# Substitutions in a minibinder against the Chb operon repressor

The target is the Chb operon repressor of Enterobacterales, and the sequence used here may cover just one domain of it. The binding site is largely helical and presents a mixture of nonpolar and charged side chains.

Target sequence: MTLSAKSQEYLTRATQRYYGKTPMQIINEIRINFAKKQLEMTNYSVTDIAFEAGYSSPSLFIKTFKKLTSFTPKSYRKKLTEFNQ

Starting minibinder, 66 residues: MSEEEREREKMRKSMRILKNLVEFFEAKHRRNPNAGYFLEELLDELARAREFVERFEEEERELAAQ

The binder meets the site with two helices and the loop between them. Each step alters the binder and is compared with the reference, the best design up to that point. All structures and outcomes are predictions from computer models, and none has been checked by experiment.

## Step 1: I17Q

Binder Ile17, in the first helix, rests against target Ile27. What happens when it becomes glutamine?

Result: The variant is predicted to bind much more tightly and becomes the reference. Gln17 only grazes target Met24 and Ile27, and binder Phe38 leaves target Phe34. A polar side chain may suit this partly exposed position, but the contacts do not explain so large a gain.

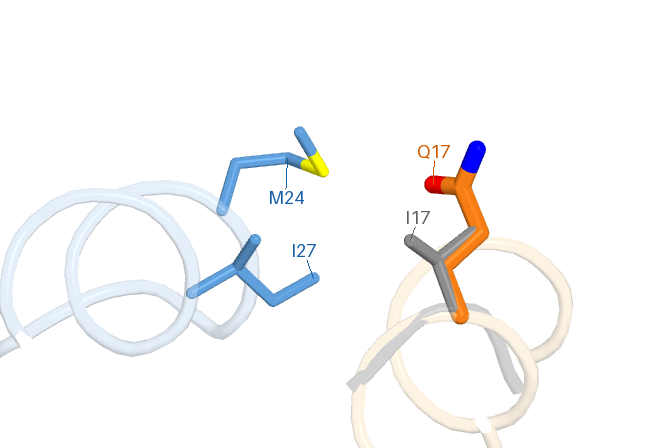
I17Q near target Met24 and Ile27, with the old binder overlaid on the new pose, the old side chain gray, the new one orange and target residues blue. Here and below, any dashes link polar atoms that lie close in one sampled model; the text counts only contacts that most of the models share.

## Step 2: R8Y and Y37Q

Binder Arg8, in the first helix, contacts target Tyr10, while Tyr37 in the binder's loop lies against target Phe34 and Gln38. How do tyrosine at 8 and glutamine at 37 fare?

Result: The pair is predicted to be severely damaging and is dropped. The variant cannot be placed reliably on the target. Losing the aromatic packing on Phe34 is a plausible cause, although R8Y may also contribute.

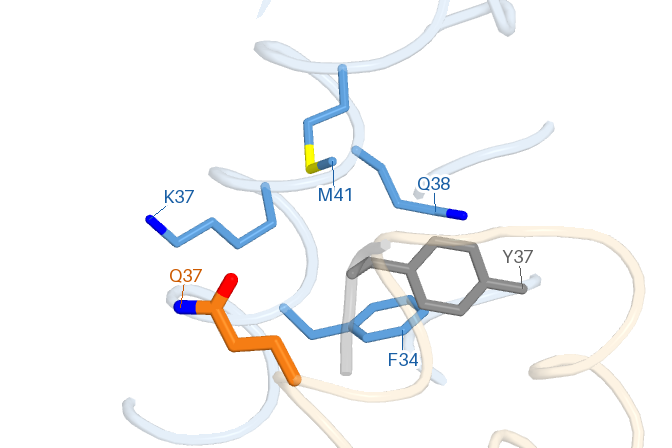
Y37Q, with the variant overlaid on the earlier pose, beside target Phe34, Lys37, Gln38 and Met41.

## Step 3: L39D

Leu39, in the binder's loop, leans on target Lys37. What does aspartate do here?

Result: L39D is expected to enhance affinity and is carried forward. Asp39 keeps the contact with Lys37 and adds a salt bridge to it, while binder Phe38 returns to target Phe34. The likely advantage is that a carboxylate complements the lysine's positive charge, which leucine cannot do.

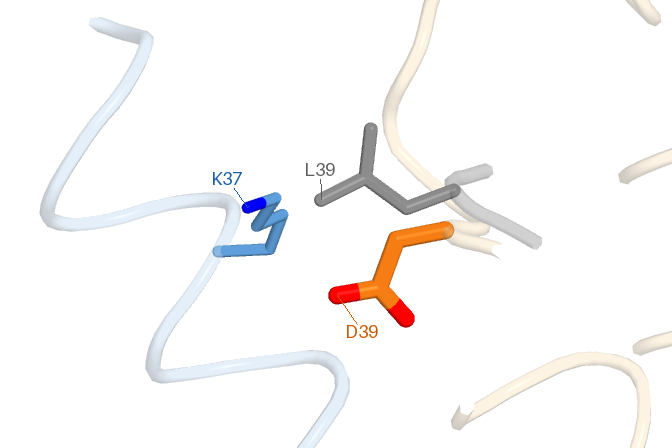
L39D beside target Lys37.

## Step 4: R55E

Binder Arg55, in the second helix, has no lasting contact with the target. Does reversing its charge matter?

Result: Predicted binding is essentially unchanged, so the reference stays. Glu55 forms a salt bridge with target Arg17, but an exposed ion pair may gain little over the same charges surrounded by water.

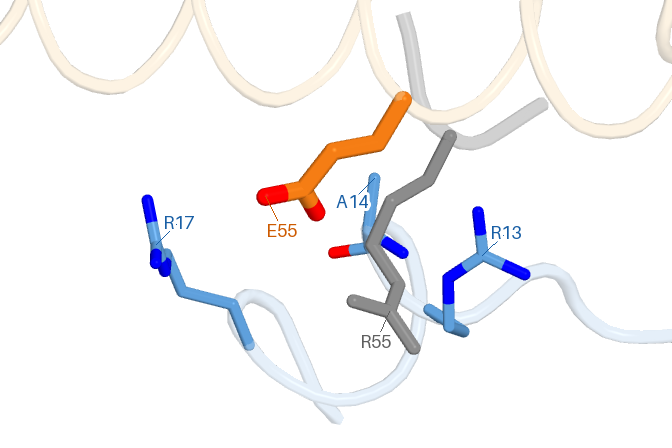
R55E with target Arg13, Ala14 and Arg17.

## Step 5: F52W

Binder Phe52, in the second helix, sits against target Ala14 and Ile26. What is the effect of tryptophan's larger ring system?

Result: The substitution is predicted to be tolerated, without a gain, and is not kept. Trp52 contacts target Tyr18, Thr22 and Pro23 instead, and binder Tyr37 loses a hydrogen bond to target Tyr44. The old and new contacts may be of similar value.

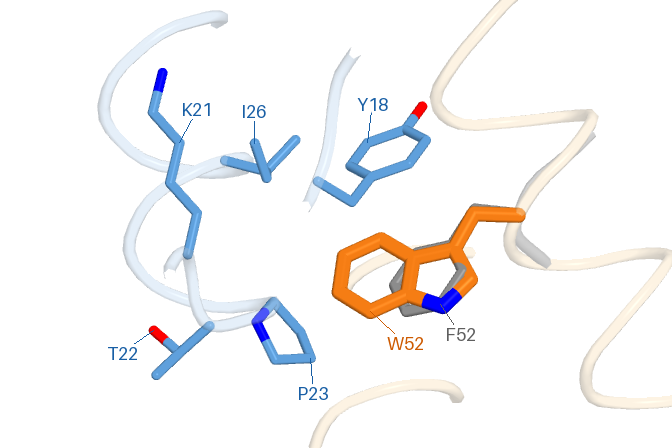
F52W, with the old binder overlaid on the new pose, near target Tyr18, Lys21, Thr22, Pro23 and Ile26.

## Step 6: F52V and Q66E

Binder Phe52 touches target Ala14 and Ile26, and the binder's terminal Gln66 brushes target Leu3. What follows when they become valine and glutamate?

Result: This variant is predicted to bind more weakly and is set aside. Val52 meets target Thr15 and Tyr18, Glu66 has no stable partner, and the hydrogen bond from binder Tyr37 to target Tyr44 disappears. The loss cannot be assigned to either substitution alone.

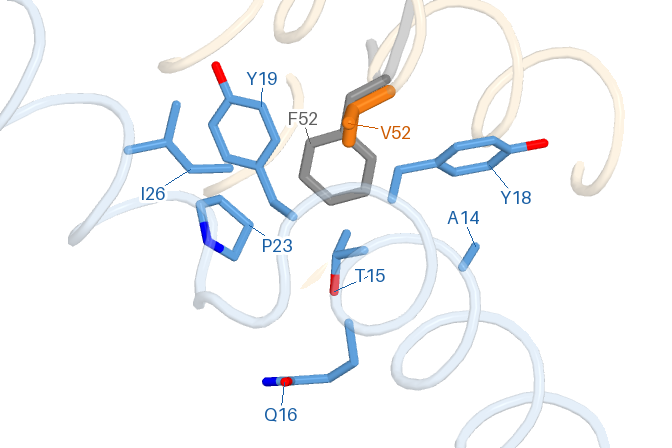
F52V among target Ala14, Thr15, Gln16, Tyr18, Tyr19, Pro23 and Ile26.

## Step 7: F56V and E62D

In the binder's second helix, Phe56 skims target Tyr10 and Glu62 makes no persistent contact. How do valine and aspartate compare?

Result: Together they are expected to reduce affinity, and the reference stands. Val56 contacts target Leu11, while Asp62 remains unengaged. Binder Tyr37 gains contact with target Lys37 but loses its hydrogen bond to target Tyr44. Both new residues favor helices less than those they replace, so a less stable helix is one possible cause.

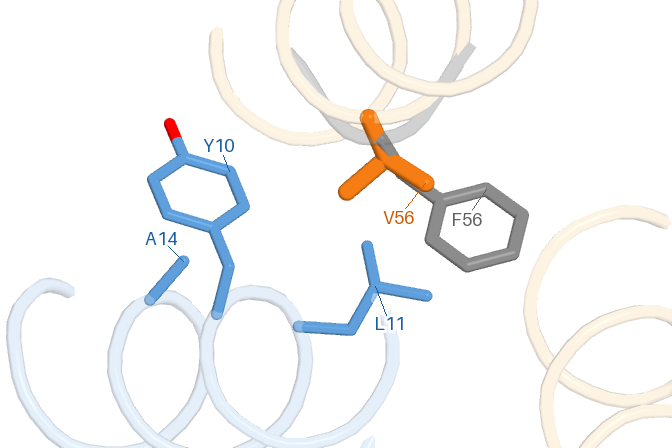
F56V with target Tyr10, Leu11 and Ala14.

## Step 8: L42F and R55D

Binder Leu42, early in the second helix, lies against target Phe34, while binder Arg55 has no regular partner. What do phenylalanine at 42 and aspartate at 55 do?

Result: The combination is predicted to be advantageous and becomes the reference. Phe42 spans target Ile30, Phe34 and Lys37, whereas Asp55 only brushes target Tyr10. Binder Glu41 gains a salt bridge to target Lys37, and binder Glu45 settles against target Asn33. Binder Lys28 shifts its packing from target Phe34 to Glu52, and the binder loses contacts from Phe25 to target Arg31 and from Tyr37 to target Tyr44. The larger ring probably covers the nonpolar patch better, though this step alone cannot separate the substitutions.

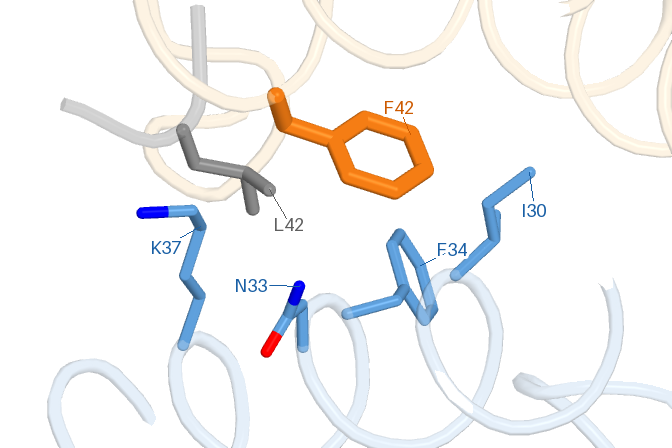
L42F with target Ile30, Asn33, Phe34 and Lys37.

## Step 9: L21H

Binder Leu21, in the first helix, nestles among target Ile27, Ile30 and Arg31. How does histidine fare in its place?

Result: L21H is predicted to diminish binding and is not adopted. His21 retains Ile27 and Arg31, hydrogen bonding to the latter, but loses Ile30. Binder Glu45 also comes close to the like charge of target Glu29. Fitting a rigid, polar ring here may cost more than the hydrogen bond returns.

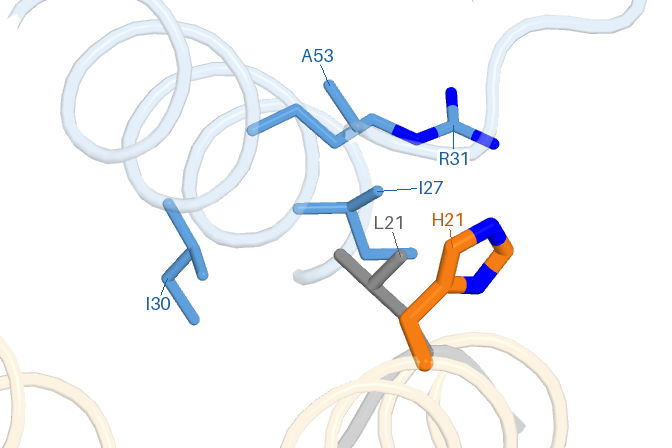
L21H with target Ile27, Ile30, Arg31 and Ala53.

## Step 10: M11L and K28F

In the binder's first helix, Met11 touches target Pro23, and Lys28 lies along target Glu52 and forms a salt bridge with it. What happens with leucine at 11 and phenylalanine at 28?

Result: The pair is expected to reduce affinity sharply and is discarded. Leu11 still touches Pro23, but Phe28 turns to target Phe34, and binder Phe24 also loses contact with Glu52. Losing the interactions around Glu52 is the likelier cause, although M11L is not tested separately.

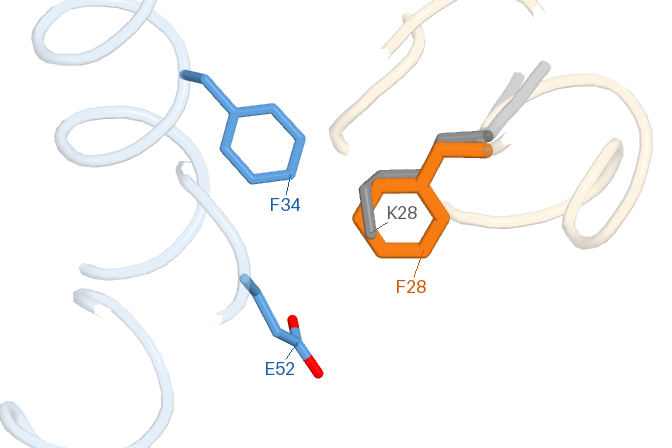
K28F with target Phe34 and Glu52.

## Step 11: F52Q

In the current reference, binder Phe52 rests on target Tyr18 and Ile26. What does glutamine change?

Result: The variant is predicted to bind more weakly, so phenylalanine stays. Gln52 keeps only Tyr18. Binder Tyr37, Phe42 and Glu45 lose their packing against target Thr42, Lys37 and Asn33, respectively, and Glu45 approaches target Glu29. These wider changes may matter more than the missing ring.

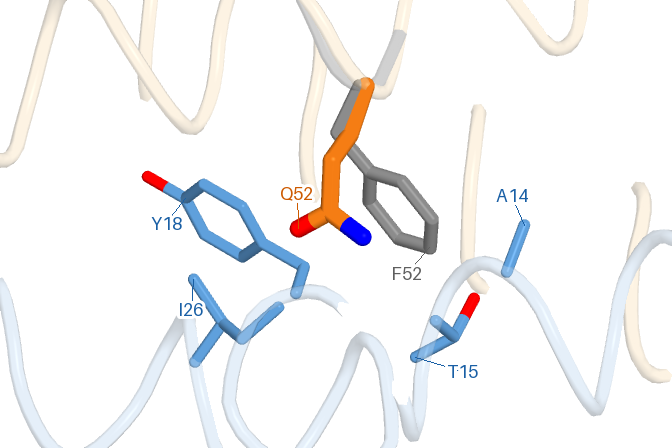
F52Q, with the old binder overlaid on the new pose, near target Ala14, Thr15, Tyr18 and Ile26.

## Step 12: F42L

Binder Phe42 contacts target Ile30, Phe34 and Lys37. What if it returns to leucine while binder Asp55 remains?

Result: The reversal is predicted to be damaging, and Phe42 is retained. Leu42 reaches Ile30 and Phe34 but not Lys37, and binder Glu41 loses its salt bridge to that lysine. This comparison isolates position 42 and supports crediting the ring in step 8, probably for its broader coverage.

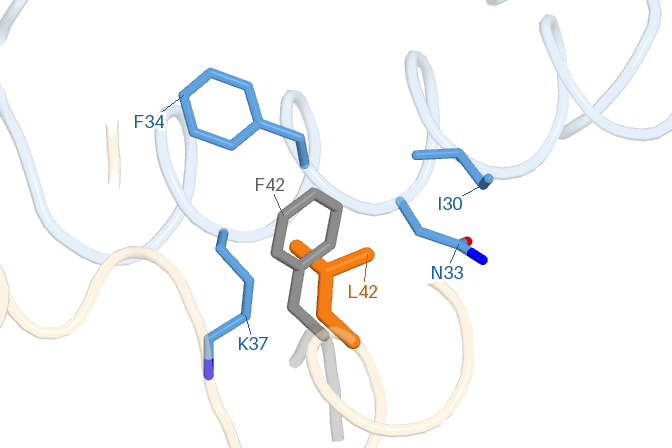
F42L with target Ile30, Asn33, Phe34 and Lys37.

## Step 13: S14A

Binder Ser14, in the first helix, sits against target Pro23. Does removing its hydroxyl make a difference?

Result: Affinity is expected to stay about the same, and the reference is unchanged. Ala14 makes the same contact, which suggests that the hydroxyl contributes little.

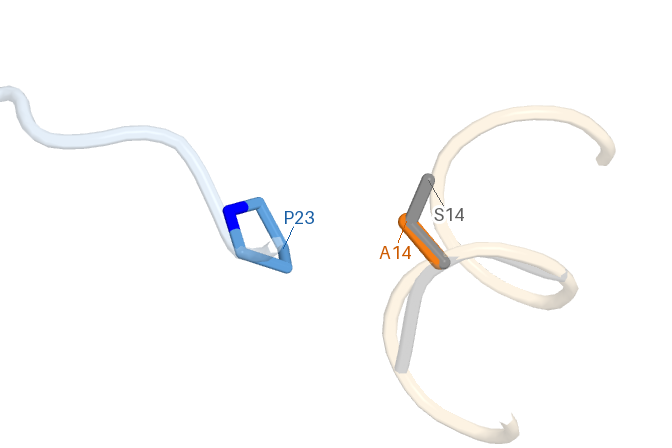
S14A beside target Pro23, with the old binder overlaid on the new pose.

## Step 14: F52A

Binder Phe52 lies against target Tyr18 and Ile26. What comes of trimming it to alanine?

Result: F52A is predicted to be tolerated, with no advantage, and is not carried forward. Ala52 only grazes target Ala14 and Tyr18. Binder Glu59 picks up target Tyr10, while binder Arg48 leaves target Arg17. The ring appears dispensable, though the local contacts do not explain why alanine fares better than glutamine.

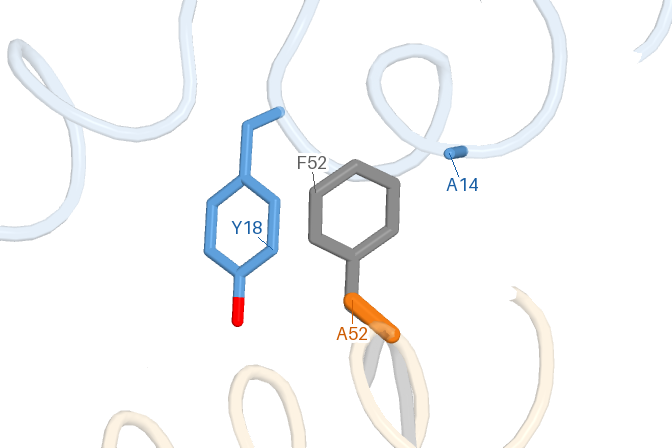
F52A near target Ala14 and Tyr18, with the old binder overlaid on the new pose.

## Step 15: L18I

Binder Leu18, in the first helix, contacts target Ile26 and Ile27. How does its isomer isoleucine compare?

Result: The variant is predicted to bind about as tightly as the reference, which remains in place. Ile18 holds both contacts and adds target Pro23, which binder Met15 releases. Nonpolar coverage seems simply to be redistributed.

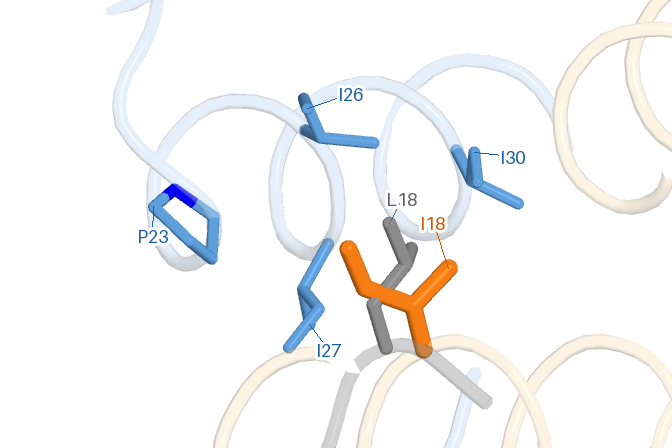
L18I with target Pro23, Ile26, Ile27 and Ile30.

## Step 16: F25D and E59Q

Binder Phe25, in the first helix, fits against target Ile30, Phe34 and Ala53, while binder Glu59, in the second, has no consistent contact. What is the effect of aspartate at 25 and glutamine at 59?

Result: These substitutions are predicted to diminish binding and are left behind. Asp25 scarcely reaches Ile30, and Gln59 stays unengaged. Binder Lys28 trades its packing and salt bridge with target Glu52 for a hydrogen bond to that residue's backbone. A short, charged side chain on a nonpolar patch is the probable cause, although F25D is not isolated.

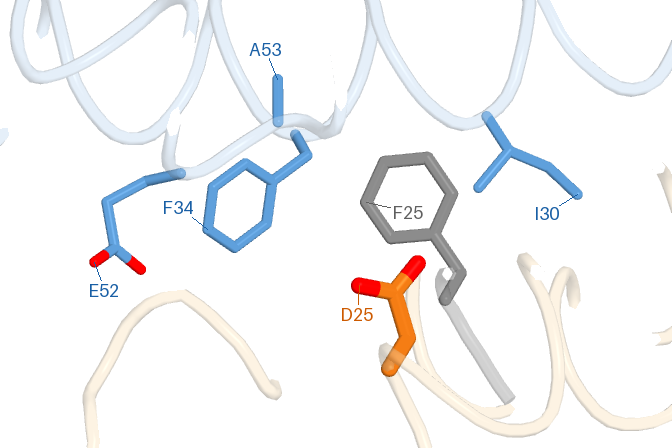
F25D with target Ile30, Phe34, Glu52 and Ala53.

## Step 17: L21S and F52V

Binder Leu21 touches target Ile27, Ile30 and Arg31, and binder Phe52 touches target Tyr18 and Ile26. What happens when they become serine and valine?

Result: The pair is predicted to be tolerated, with little change, and the reference stays. Ser21 keeps only Ile27 and Val52 only Tyr18. The binder shifts, bringing its Leu18 onto target Pro23 and its Phe25 onto target Arg31. That repositioning may compensate, but the contrast with steps 6 and 9 is not fully explained.

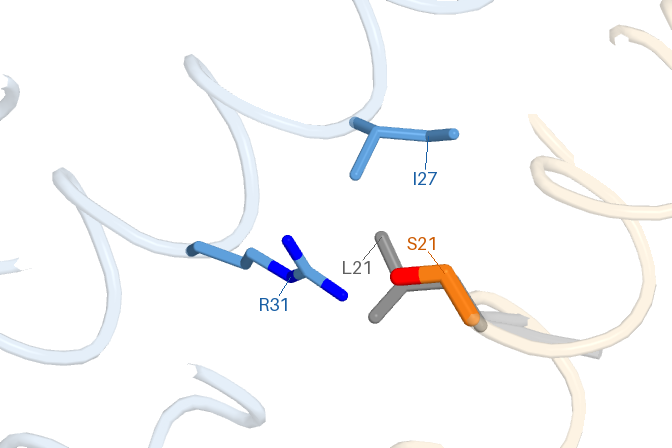
L21S near target Ile27 and Arg31, with the old binder overlaid on the new pose.

## Step 18: F42I and E45N

Binder Phe42 covers target Ile30, Phe34 and Lys37. A helical turn away, binder Glu45 lies against target Ile30 and Asn33, forms a salt bridge with target Arg17, and has hydrogen bonds to Asn33 and, through a backbone contact, target Tyr18. How do isoleucine at 42 and asparagine at 45 fare?

Result: The variant is predicted to bind far more weakly and is rejected. The binder moves, leaving Ile42 on Asn33 and Phe34 and Asn45 in faint contact with Ile30 and Asn33. The polar links of Glu45 vanish, as does the salt bridge from binder Glu41 to target Lys37. Losing ring coverage and polar contacts together probably explains the drop, in unknown proportions.

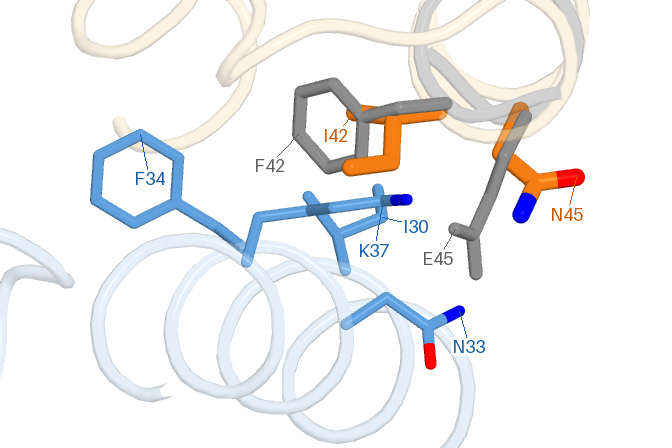
F42I and E45N, with the old binder overlaid on the new pose, near target Ile30, Asn33, Phe34 and Lys37.

## The design with I17Q, L39D, L42F and R55D

The best design overall comes from step 8. It is predicted to bind much more tightly than the start, and its interface is modelled with confidence.

Final sequence: MSEEEREREKMRKSMRQLKNLVEFFEAKHRRNPNAGYFDEEFLDELARAREFVEDFEEEERELAAQ

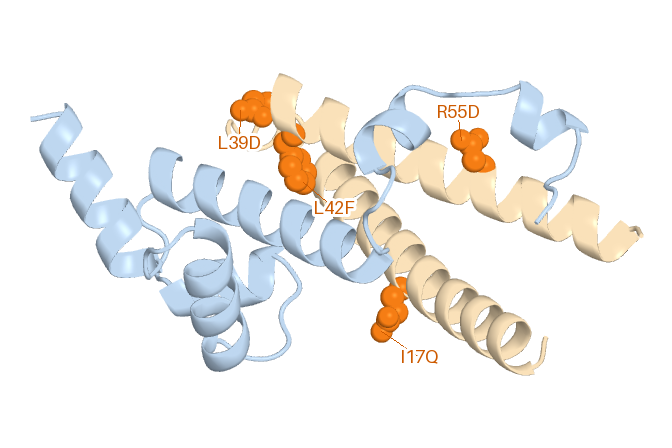
The whole final complex, with the target pale blue, the binder pale orange and the side chains that differ from the start as orange spheres.

## What does this target want from a binder?

The predictions favor nonpolar coverage of target Pro23, Ile26, Ile27, Ile30 and Phe34. Binder Met11, Met15, Leu18 and Leu21 cover one end of this strip, and binder Phe25, Tyr37, Phe38 and Phe42 gather around Phe34. The clearest packing preference is for phenylalanine over leucine at binder position 42. At the edge, glutamine is strongly favored over isoleucine at position 17.

Around the strip, the models favor complementary charges: binder Asp39 and Glu41 for target Lys37, binder Lys28 for target Glu52, and binder Glu45 for target Arg17. Of these, only Asp39 is tested alone, and an extra salt bridge from position 55 brings no predicted gain.

Binder positions 14 and 18 accept conservative substitutions, and position 52 accepts tryptophan or alanine. The predictions argue against histidine at 21 and glutamine at 52. On the less direct evidence of paired substitutions, they also discourage removing the binder's rings at 25 and 37, removing its charges at 28 and 45, or placing poor helix formers at 56 and 62.